The target is a DUF3077 domain-containing protein from an unclassified Pseudomonas.

Target sequence: MKKLVPDPPPTSIPQPEIPGFSLINPPSTEQCEALVHALTLTVQQTYSVLLDSDPGPQRDAMAINIRLLSRMVSALADHSDLPI

Starting nanobody binder, numbered sequentially: DVQLVESGGGLVQPGGSLRLSCAASGRTFIIFFTGWFRQAPGKAREFVVAISLNGITRDAVSLEGRFTISRDNAKNTVYLQINSLRPEDTAVYYCASLTFLGLDVSEFEDDVDYWGQGTLVTVSS

Co-folded model of the target and the binder:
């Protein structure tokens, strides 16, 4: 067994990364649940902003994005709940 | 697959009140919006009211606050309280789930993912 010379100054504040996934390496059940939770909160909070926004192309784009996110959450939730 | 089961319909006198229930069962699906539509005889189905998962409500302006929606997350059940019932409230009331409830009421029905089978409310003397 060799000895190493560690030099680990603690980083000031670690910045958590959102877990990555791909079609080749799909997310685990735990990763899906974490994504569903985070995206569900995002959809709910952003929807309040949508309803308070002035009419215009930015509000329309926000509505499209929320619709897409909502469908993605539903798909992720269905994937994580599928039986074996 | 989500199943929506309505209950609480029936015959009621004008001025009365009625509480409808919509219980969701089946898969553990995220249902962002649950709402109610109604269809009177010979008329198109129309939006009544909906509630989001975190309690944001949207209602049809013509209902003048007589319809109150609420949610019991522990039971996966949404309730519609109808007060000051009028004969024109006679209709089949349908529970609906939606992934998105947009800005234009005319598009709401196209965004419904699952429908209940409906419960009849009859308002007559």
């Amino acid at each position: 067994m060799k000895k190493l010379v560690p030099d680990p100054p603690p980083t000031s504040i670690p910045q958590p990364e959102i877990p990555g996934f791909s079609l080749i390496n799909p997310p685990s059940t735990e990763q899906c649940e974490a994504l569903v939770h985070a995206l569900t909160l995002t959809v709910q909070q952003t929807y309040s902003v949508l309803l308070d926004s002035d009419p215009g192309p930015q509000r329309d784009a926000m509505a499209i994005n929320i619709r897409l996110l909502s469908r993605m959450v539903s798909a992720l939730a269905d994937h994580s709940d599928l039986p074996i | 697959d989500v199943q929506l089961v309505e209950s609480g319909g029936g015959l009621v006198q004008p001025g009365g009140s009625l509480r409808l229930s919509c219980a969701a069962s089946g898969r553990t699906f995220i249902i962002f919006f649950t709402g109610w539509f109604r269809q009177a005889p010979g008329k198109a189905r129309e939006f009544v009211v909906a509630i989001s998962l975190n309690g944001i409500t949207r209602d049809a302006v013509s209902l003048e606050g007589r319809f109150t929606i609420s949610r019991d997350n522990a039971k996966n059940t949404v309730y519609l309280q109808i007060n000051s019932l009028r004969p024109e409230d006679t209709a089949v009331y349908y529970c609906a789930s939606l992934t998105f409830l947009g800005l234009d009421v005319s598009e709401f029905e196209d965004d419904v993912d699952y429908w209940g089978q409906g419960t009849l409310v009859t308002v007559s003397s």

All structures and mutation effects here are inferred from computed models of the complex, not measured.

## Step 1: Positions 32 and 100

What does Phe32Trp + Phe100Tyr do to the binder?

Prediction: The pair is damaging, and the starting design remains the reference. In CDR1, Phe32 lies against target Thr40, Val43, Ser70 and Val73; in CDR3, Phe100 meets target Tyr47, Leu50, Ala63, Ile66 and Arg67. The mutant cannot be placed reliably, perhaps because these largely nonpolar sites resist extra bulk or polarity.

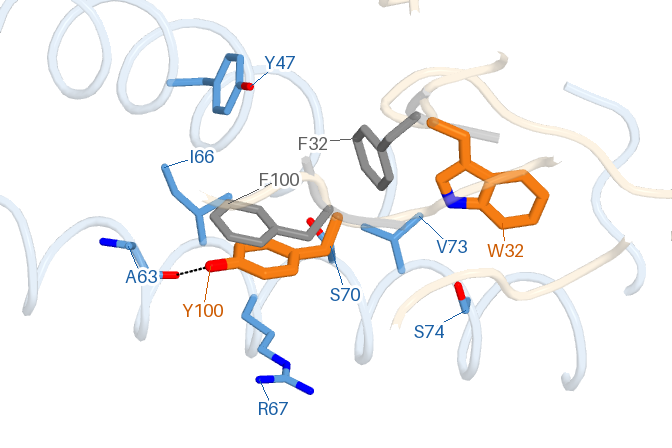
Phe32Trp + Phe100Tyr (old side chains gray, new orange) with target residues in blue, including Tyr47, Ile66 and Val73. These views use one predicted model apiece and draw its polar contacts as dashes; some don't hold up in repeat predictions, and the text doesn't count them.

## Step 2: Positions 28 and 29

How does Thr28Arg + Phe29Ser in CDR1 fare?

Prediction: It comes out ahead and becomes the reference. Thr28 only grazed target Asp81, whereas Arg28 rests against Asp78. Ser29 gives up the phenylalanine's contacts with target Ser74 and Asp78. This acidic patch may prefer a positive side chain to a hydrophobic ring, though either mutation could account for the gain.

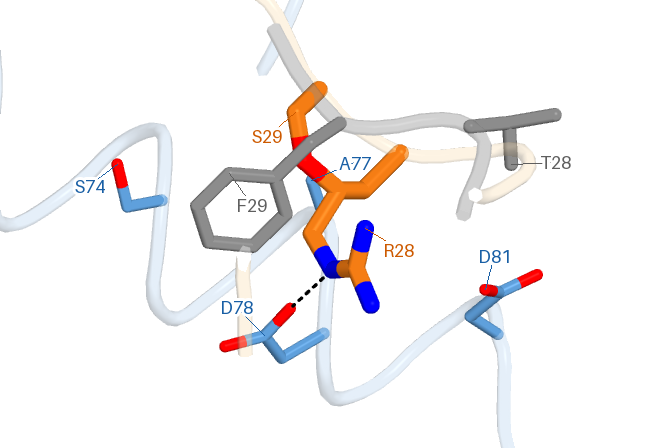
Thr28Arg + Phe29Ser with target Ser74, Asp78 and Asp81.

## Step 3: Positions 28 and 101

What follows from Arg28Leu + Leu101His?

Prediction: Binding is much less likely, so the reference stays. Arg28 touched target Asp78, and the backbone of CDR3's Leu101 hydrogen-bonded to target Tyr47. The model finds no dependable arrangement for the mutant, leaving the cause open.

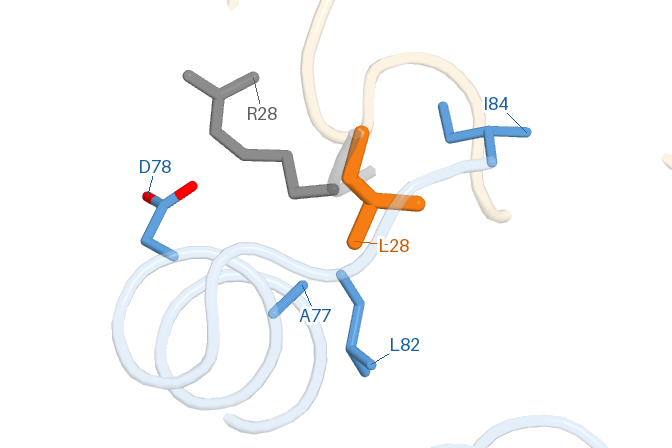
Arg28Leu with target Ala77, Asp78, Leu82 and Ile84.

## Step 4: Positions 28 and 101 again

And Arg28His + Leu101Asp?

Prediction: This falls far behind the reference and is dropped. Placement is again uncertain. Histidine is mostly neutral, which may suit target Asp78 less well, while aspartate introduces a charge near the ring of target Tyr47.

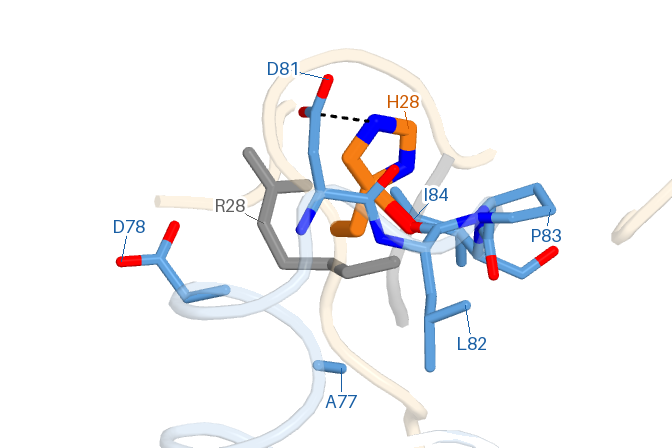
Arg28His with target Asp78, Asp81 and Leu82.

## Step 5: Position 103

What is the effect of Leu103Phe in CDR3?

Prediction: Affinity is modelled as higher, and this becomes the reference. Leu103 contacted target Arg59; phenylalanine keeps that contact and also covers Leu50 and Leu51. Its broad ring probably buries this hydrophobic patch more fully.

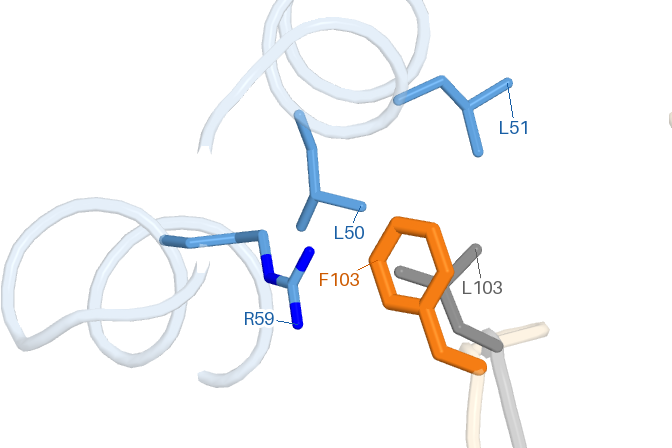
Leu103Phe with target Leu50, Leu51 and Arg59.

## Step 6: Positions 101 and 103

How does Leu101Val + Phe103Arg compare?

Prediction: It is strongly damaging and is discarded. Val101 retains the backbone hydrogen bond to target Tyr47. Arg103 hydrogen-bonds to the backbone of target Ser53, but leaves Leu50 and Leu51 and sits near the positive Arg59. Lost burial and charge repulsion are plausible causes, though valine may contribute.

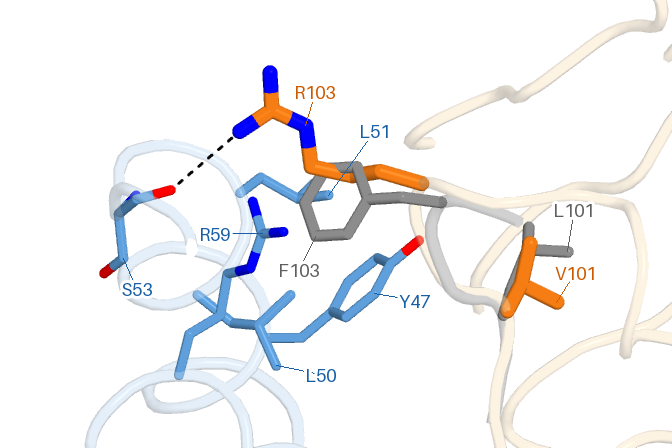
Leu101Val + Phe103Arg with target Tyr47, Leu50, Leu51, Ser53 and Arg59.

## Step 7: Positions 53 and 113

What happens with Leu53Val + Asp113Tyr?

Prediction: The mutant is less likely to bind, and the reference holds. Position 53 in CDR2 only brushes the target with either residue. In CDR3, Tyr113 trades a salt bridge with target Arg71 for contact with Ser74. Binder Arg27 also loses its salt bridge to target Asp78, while binder Glu107 gains one to target Arg67, so no single cause stands out.

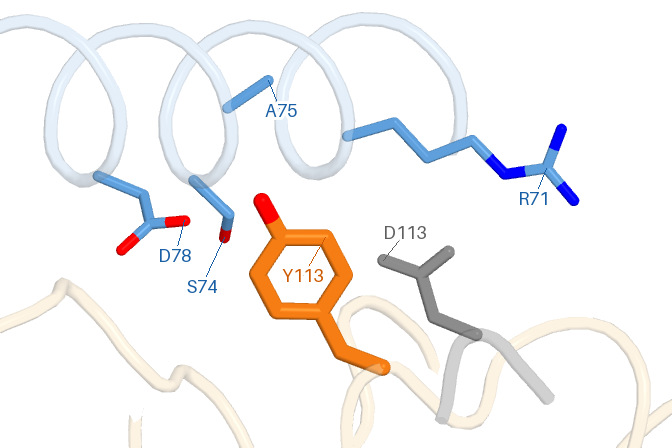
Asp113Tyr with target Arg71, Ser74 and Asp78.

## Step 8: Positions 54 and 113

Where does Asn54Trp + Asp113Ser land?

Prediction: The pair is advantageous and is carried forward. In CDR2, Asn54 skimmed target Gln44 and Ser48; tryptophan spreads over Val43, Gln44 and Tyr47 and hydrogen-bonds to Gln44. Ser113 loses the salt bridge to target Arg71 and makes no lasting contact. The large indole ring is the likelier source of the gain, although it is not tested alone.

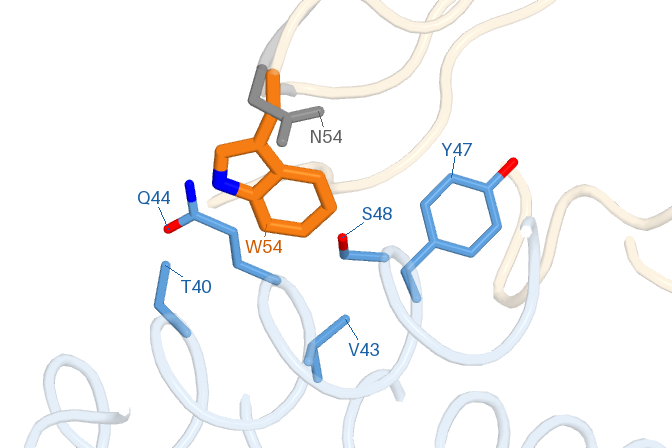
Asn54Trp with target Val43, Gln44, Tyr47 and Ser48.

## Step 9: Position 33

What does the added hydroxyl of Phe33Tyr do in CDR1?

Prediction: Computed affinity is lower, so Phe33 stays. Phenylalanine touched target Tyr47 and Ile66; tyrosine adds a hydrogen bond to Tyr47 but loses Ile66. The binder shifts, pulling its Phe32 off target Thr40 and Val43. The new bond apparently fails to repay the lost packing.

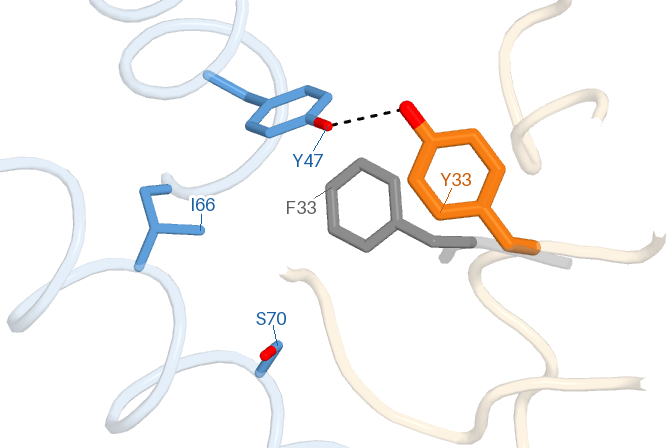
Phe33Tyr with target Tyr47, Ile66 and Ser70.

## Step 10: Positions 52 and 56

How does CDR2 respond to Ser52Tyr + Ile56Val?

Prediction: The design comes out far behind and is set aside. Ser52 lay at the edge of target Tyr47, while Ile56 covered Tyr47 and Leu51. No trustworthy complex emerges. Tyrosine may crowd the site, or the shorter valine may leave a gap.

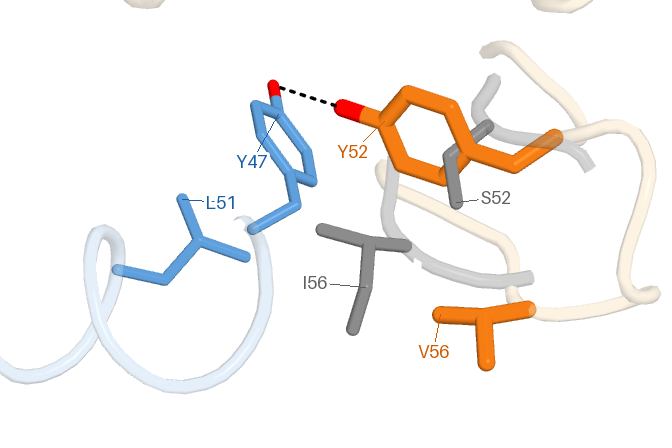
Ser52Tyr + Ile56Val with target Tyr47 and Leu51.

## Step 11: Position 30

What comes of Ile30Gly in CDR1?

Prediction: It is damaging, and Ile30 is kept. Isoleucine reached target Val36; glycine instead makes a backbone hydrogen bond to target Ser70. Binder Phe32 and Phe33 lose target Val73 and Ile66 respectively, suggesting that the isoleucine helps seat the loop.

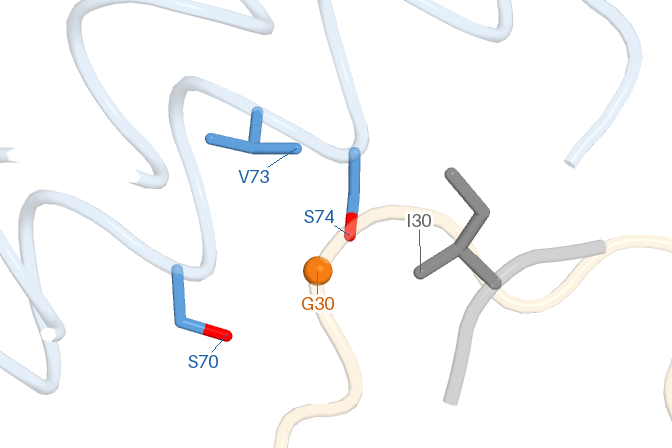
Ile30Gly, with the old binder laid onto the new pose, and target Ser70, Val73 and Ser74.

## Step 12: Positions 100 and 103

What is the result of Phe100Met + Phe103Ile?

Prediction: Expected affinity is much lower, leaving the reference unchanged. Met100 keeps target Tyr47 and Ile66 and adds Ser70, but loses Leu50, Ala63 and Arg67. Ile103 holds target Leu50 and Arg59 but misses Leu51. Both replacements are hydrophobic, so ring size and shape probably matter at one or both sites.

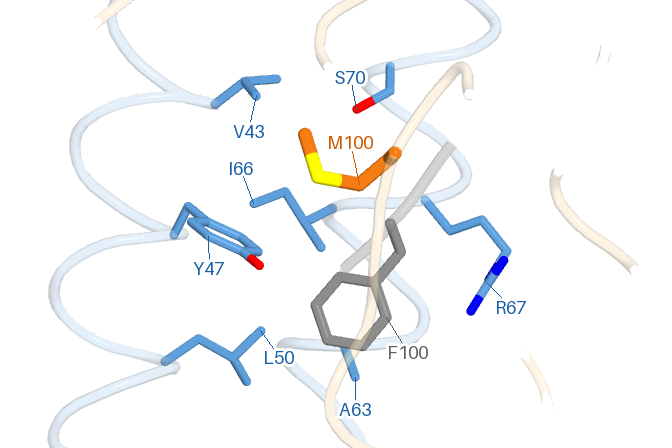
Phe100Met with target Tyr47, Leu50, Ala63, Ile66 and Arg67.

## Step 13: Position 28

How does Arg28Pro perform?

Prediction: It comes out behind, so Arg28 remains. Arginine now only skims target Ala77, Ser80 and Asp81, and proline's contacts are similarly light. Binder Trp54 also loses its hydrogen bond to target Gln44. Local contacts explain little; lost charge or a constrained backbone may matter.

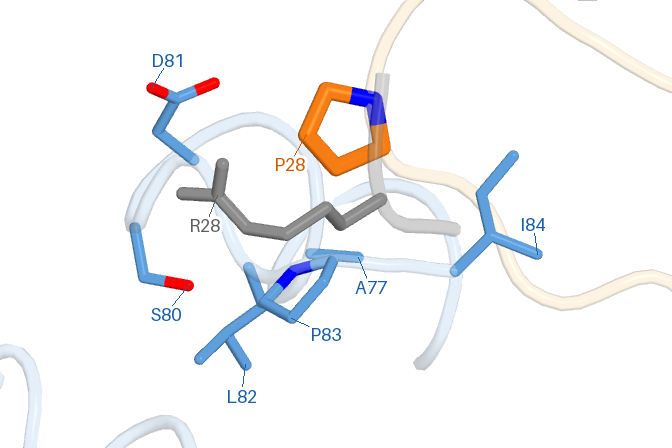
Arg28Pro with target Ala77, Ser80, Asp81 and Leu82.

## Step 14: Positions 100 and 111

What does Phe100Gln + Asp111Glu do in CDR3?

Prediction: Binding becomes far less likely, and neither mutation is kept. Gln100 abandons the site around target Tyr47 and Ile66 to hydrogen-bond with Arg71. Glu111 preserves the salt bridge to target Arg67, but the binder shifts and its Phe32 leaves target Thr40 and Val43. Losing a hydrophobic anchor is the likelier cause.

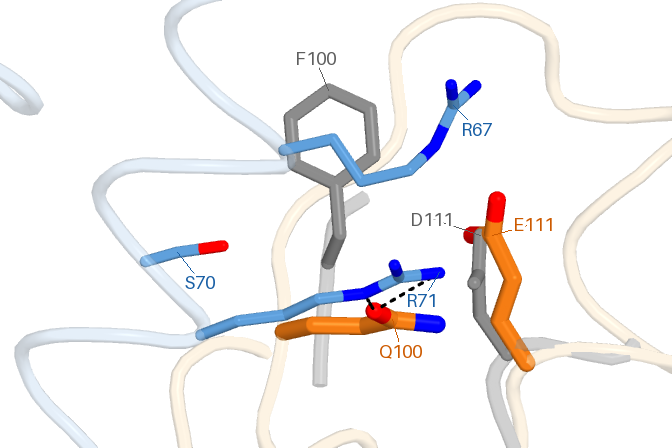
Phe100Gln + Asp111Glu, with the old binder laid onto the new pose, and target Arg67, Ser70 and Arg71.

## Step 15: Positions 32 and 101

What about Phe32Tyr + Leu101Lys?

Prediction: The pair is severely damaging, and the reference stands. The model cannot settle on a binding position. A hydroxyl near target Val43 and Val73, or a charge near target Tyr47, could be responsible.

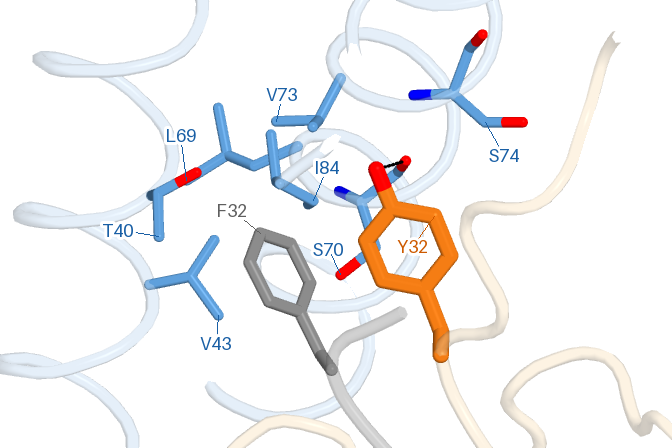
Phe32Tyr with target Thr40, Val43, Ser70 and Val73.

## Step 16: Positions 103 and 111

How does Phe103Tyr + Asp111Asn turn out?

Prediction: It trails the reference by a wide margin and is dropped. Tyr103 keeps target Leu50, Leu51 and Arg59 and adds hydrogen bonding to the leucines' backbone. Neutral Asn111 reduces the salt bridge with target Arg67 to a hydrogen bond, and binder Trp54 loses target Tyr47. The missing charge may be the cost, but the hydroxyl cannot be excluded.

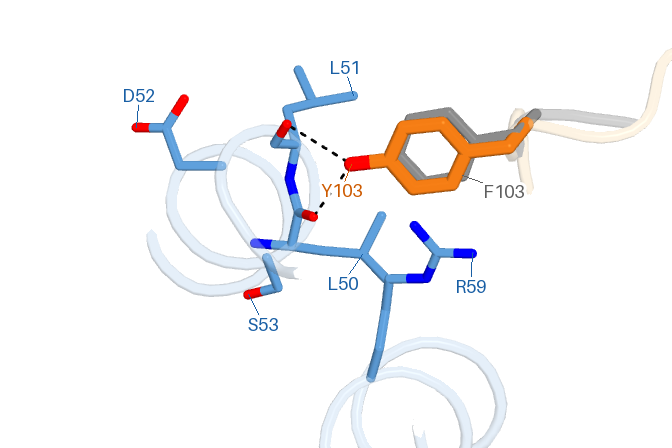
Phe103Tyr with target Leu50, Leu51 and Arg59.

## What the predictions favor

The best design is the reference from step 8, carrying Thr28Arg + Phe29Ser + Leu103Phe + Asn54Trp + Asp113Ser. It is predicted to bind far better than the start, with a confidently modelled interface.

Final sequence: DVQLVESGGGLVQPGGSLRLSCAASGRRSIIFFTGWFRQAPGKAREFVVAISLWGITRDAVSLEGRFTISRDNAKNTVYLQINSLRPEDTAVYYCASLTFLGFDVSEFEDDVSYWGQGTLVTVSS

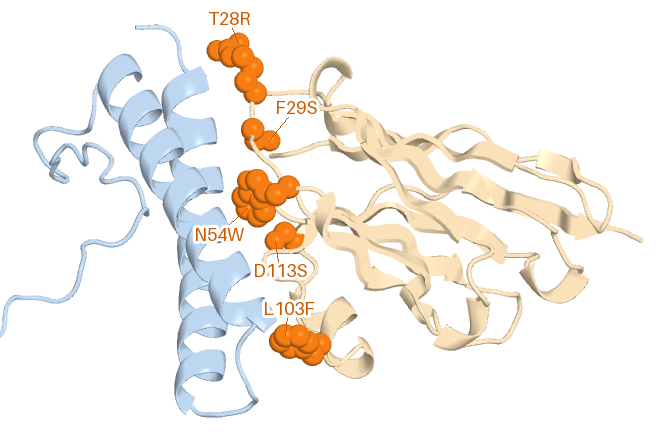
The final complex, target pale blue and binder pale orange, with side chains that differ from the start as orange spheres.

The predictions favor aromatic rings along the target's helices: binder Phe32 over Val43 and Val73, Phe33 and Phe100 against Tyr47 and Ile66, Trp54 across Val43, Gln44 and Tyr47, and Phe103 over Leu50 and Leu51. Binder Ile30 and Ile56 add nonpolar contacts with target Val36 and Leu51, and the backbones of binder Thr99 and Leu101 hydrogen-bond to target Ser70 and Tyr47.

They also favor complementary charges, with binder Arg27 and Arg28 near the target's acidic Asp78 and Asp81, and binder Asp111 facing target Arg67. The salt bridge from binder position 113 appears dispensable.

The models argue against trading hydrophobic packing for hydrogen bonds, removing the side chain at 30, or placing proline at 28. Positive charge near target Arg59 and replacements of binder Phe32, Phe100 or Leu101 also look unfavorable, though these appear only in paired mutations.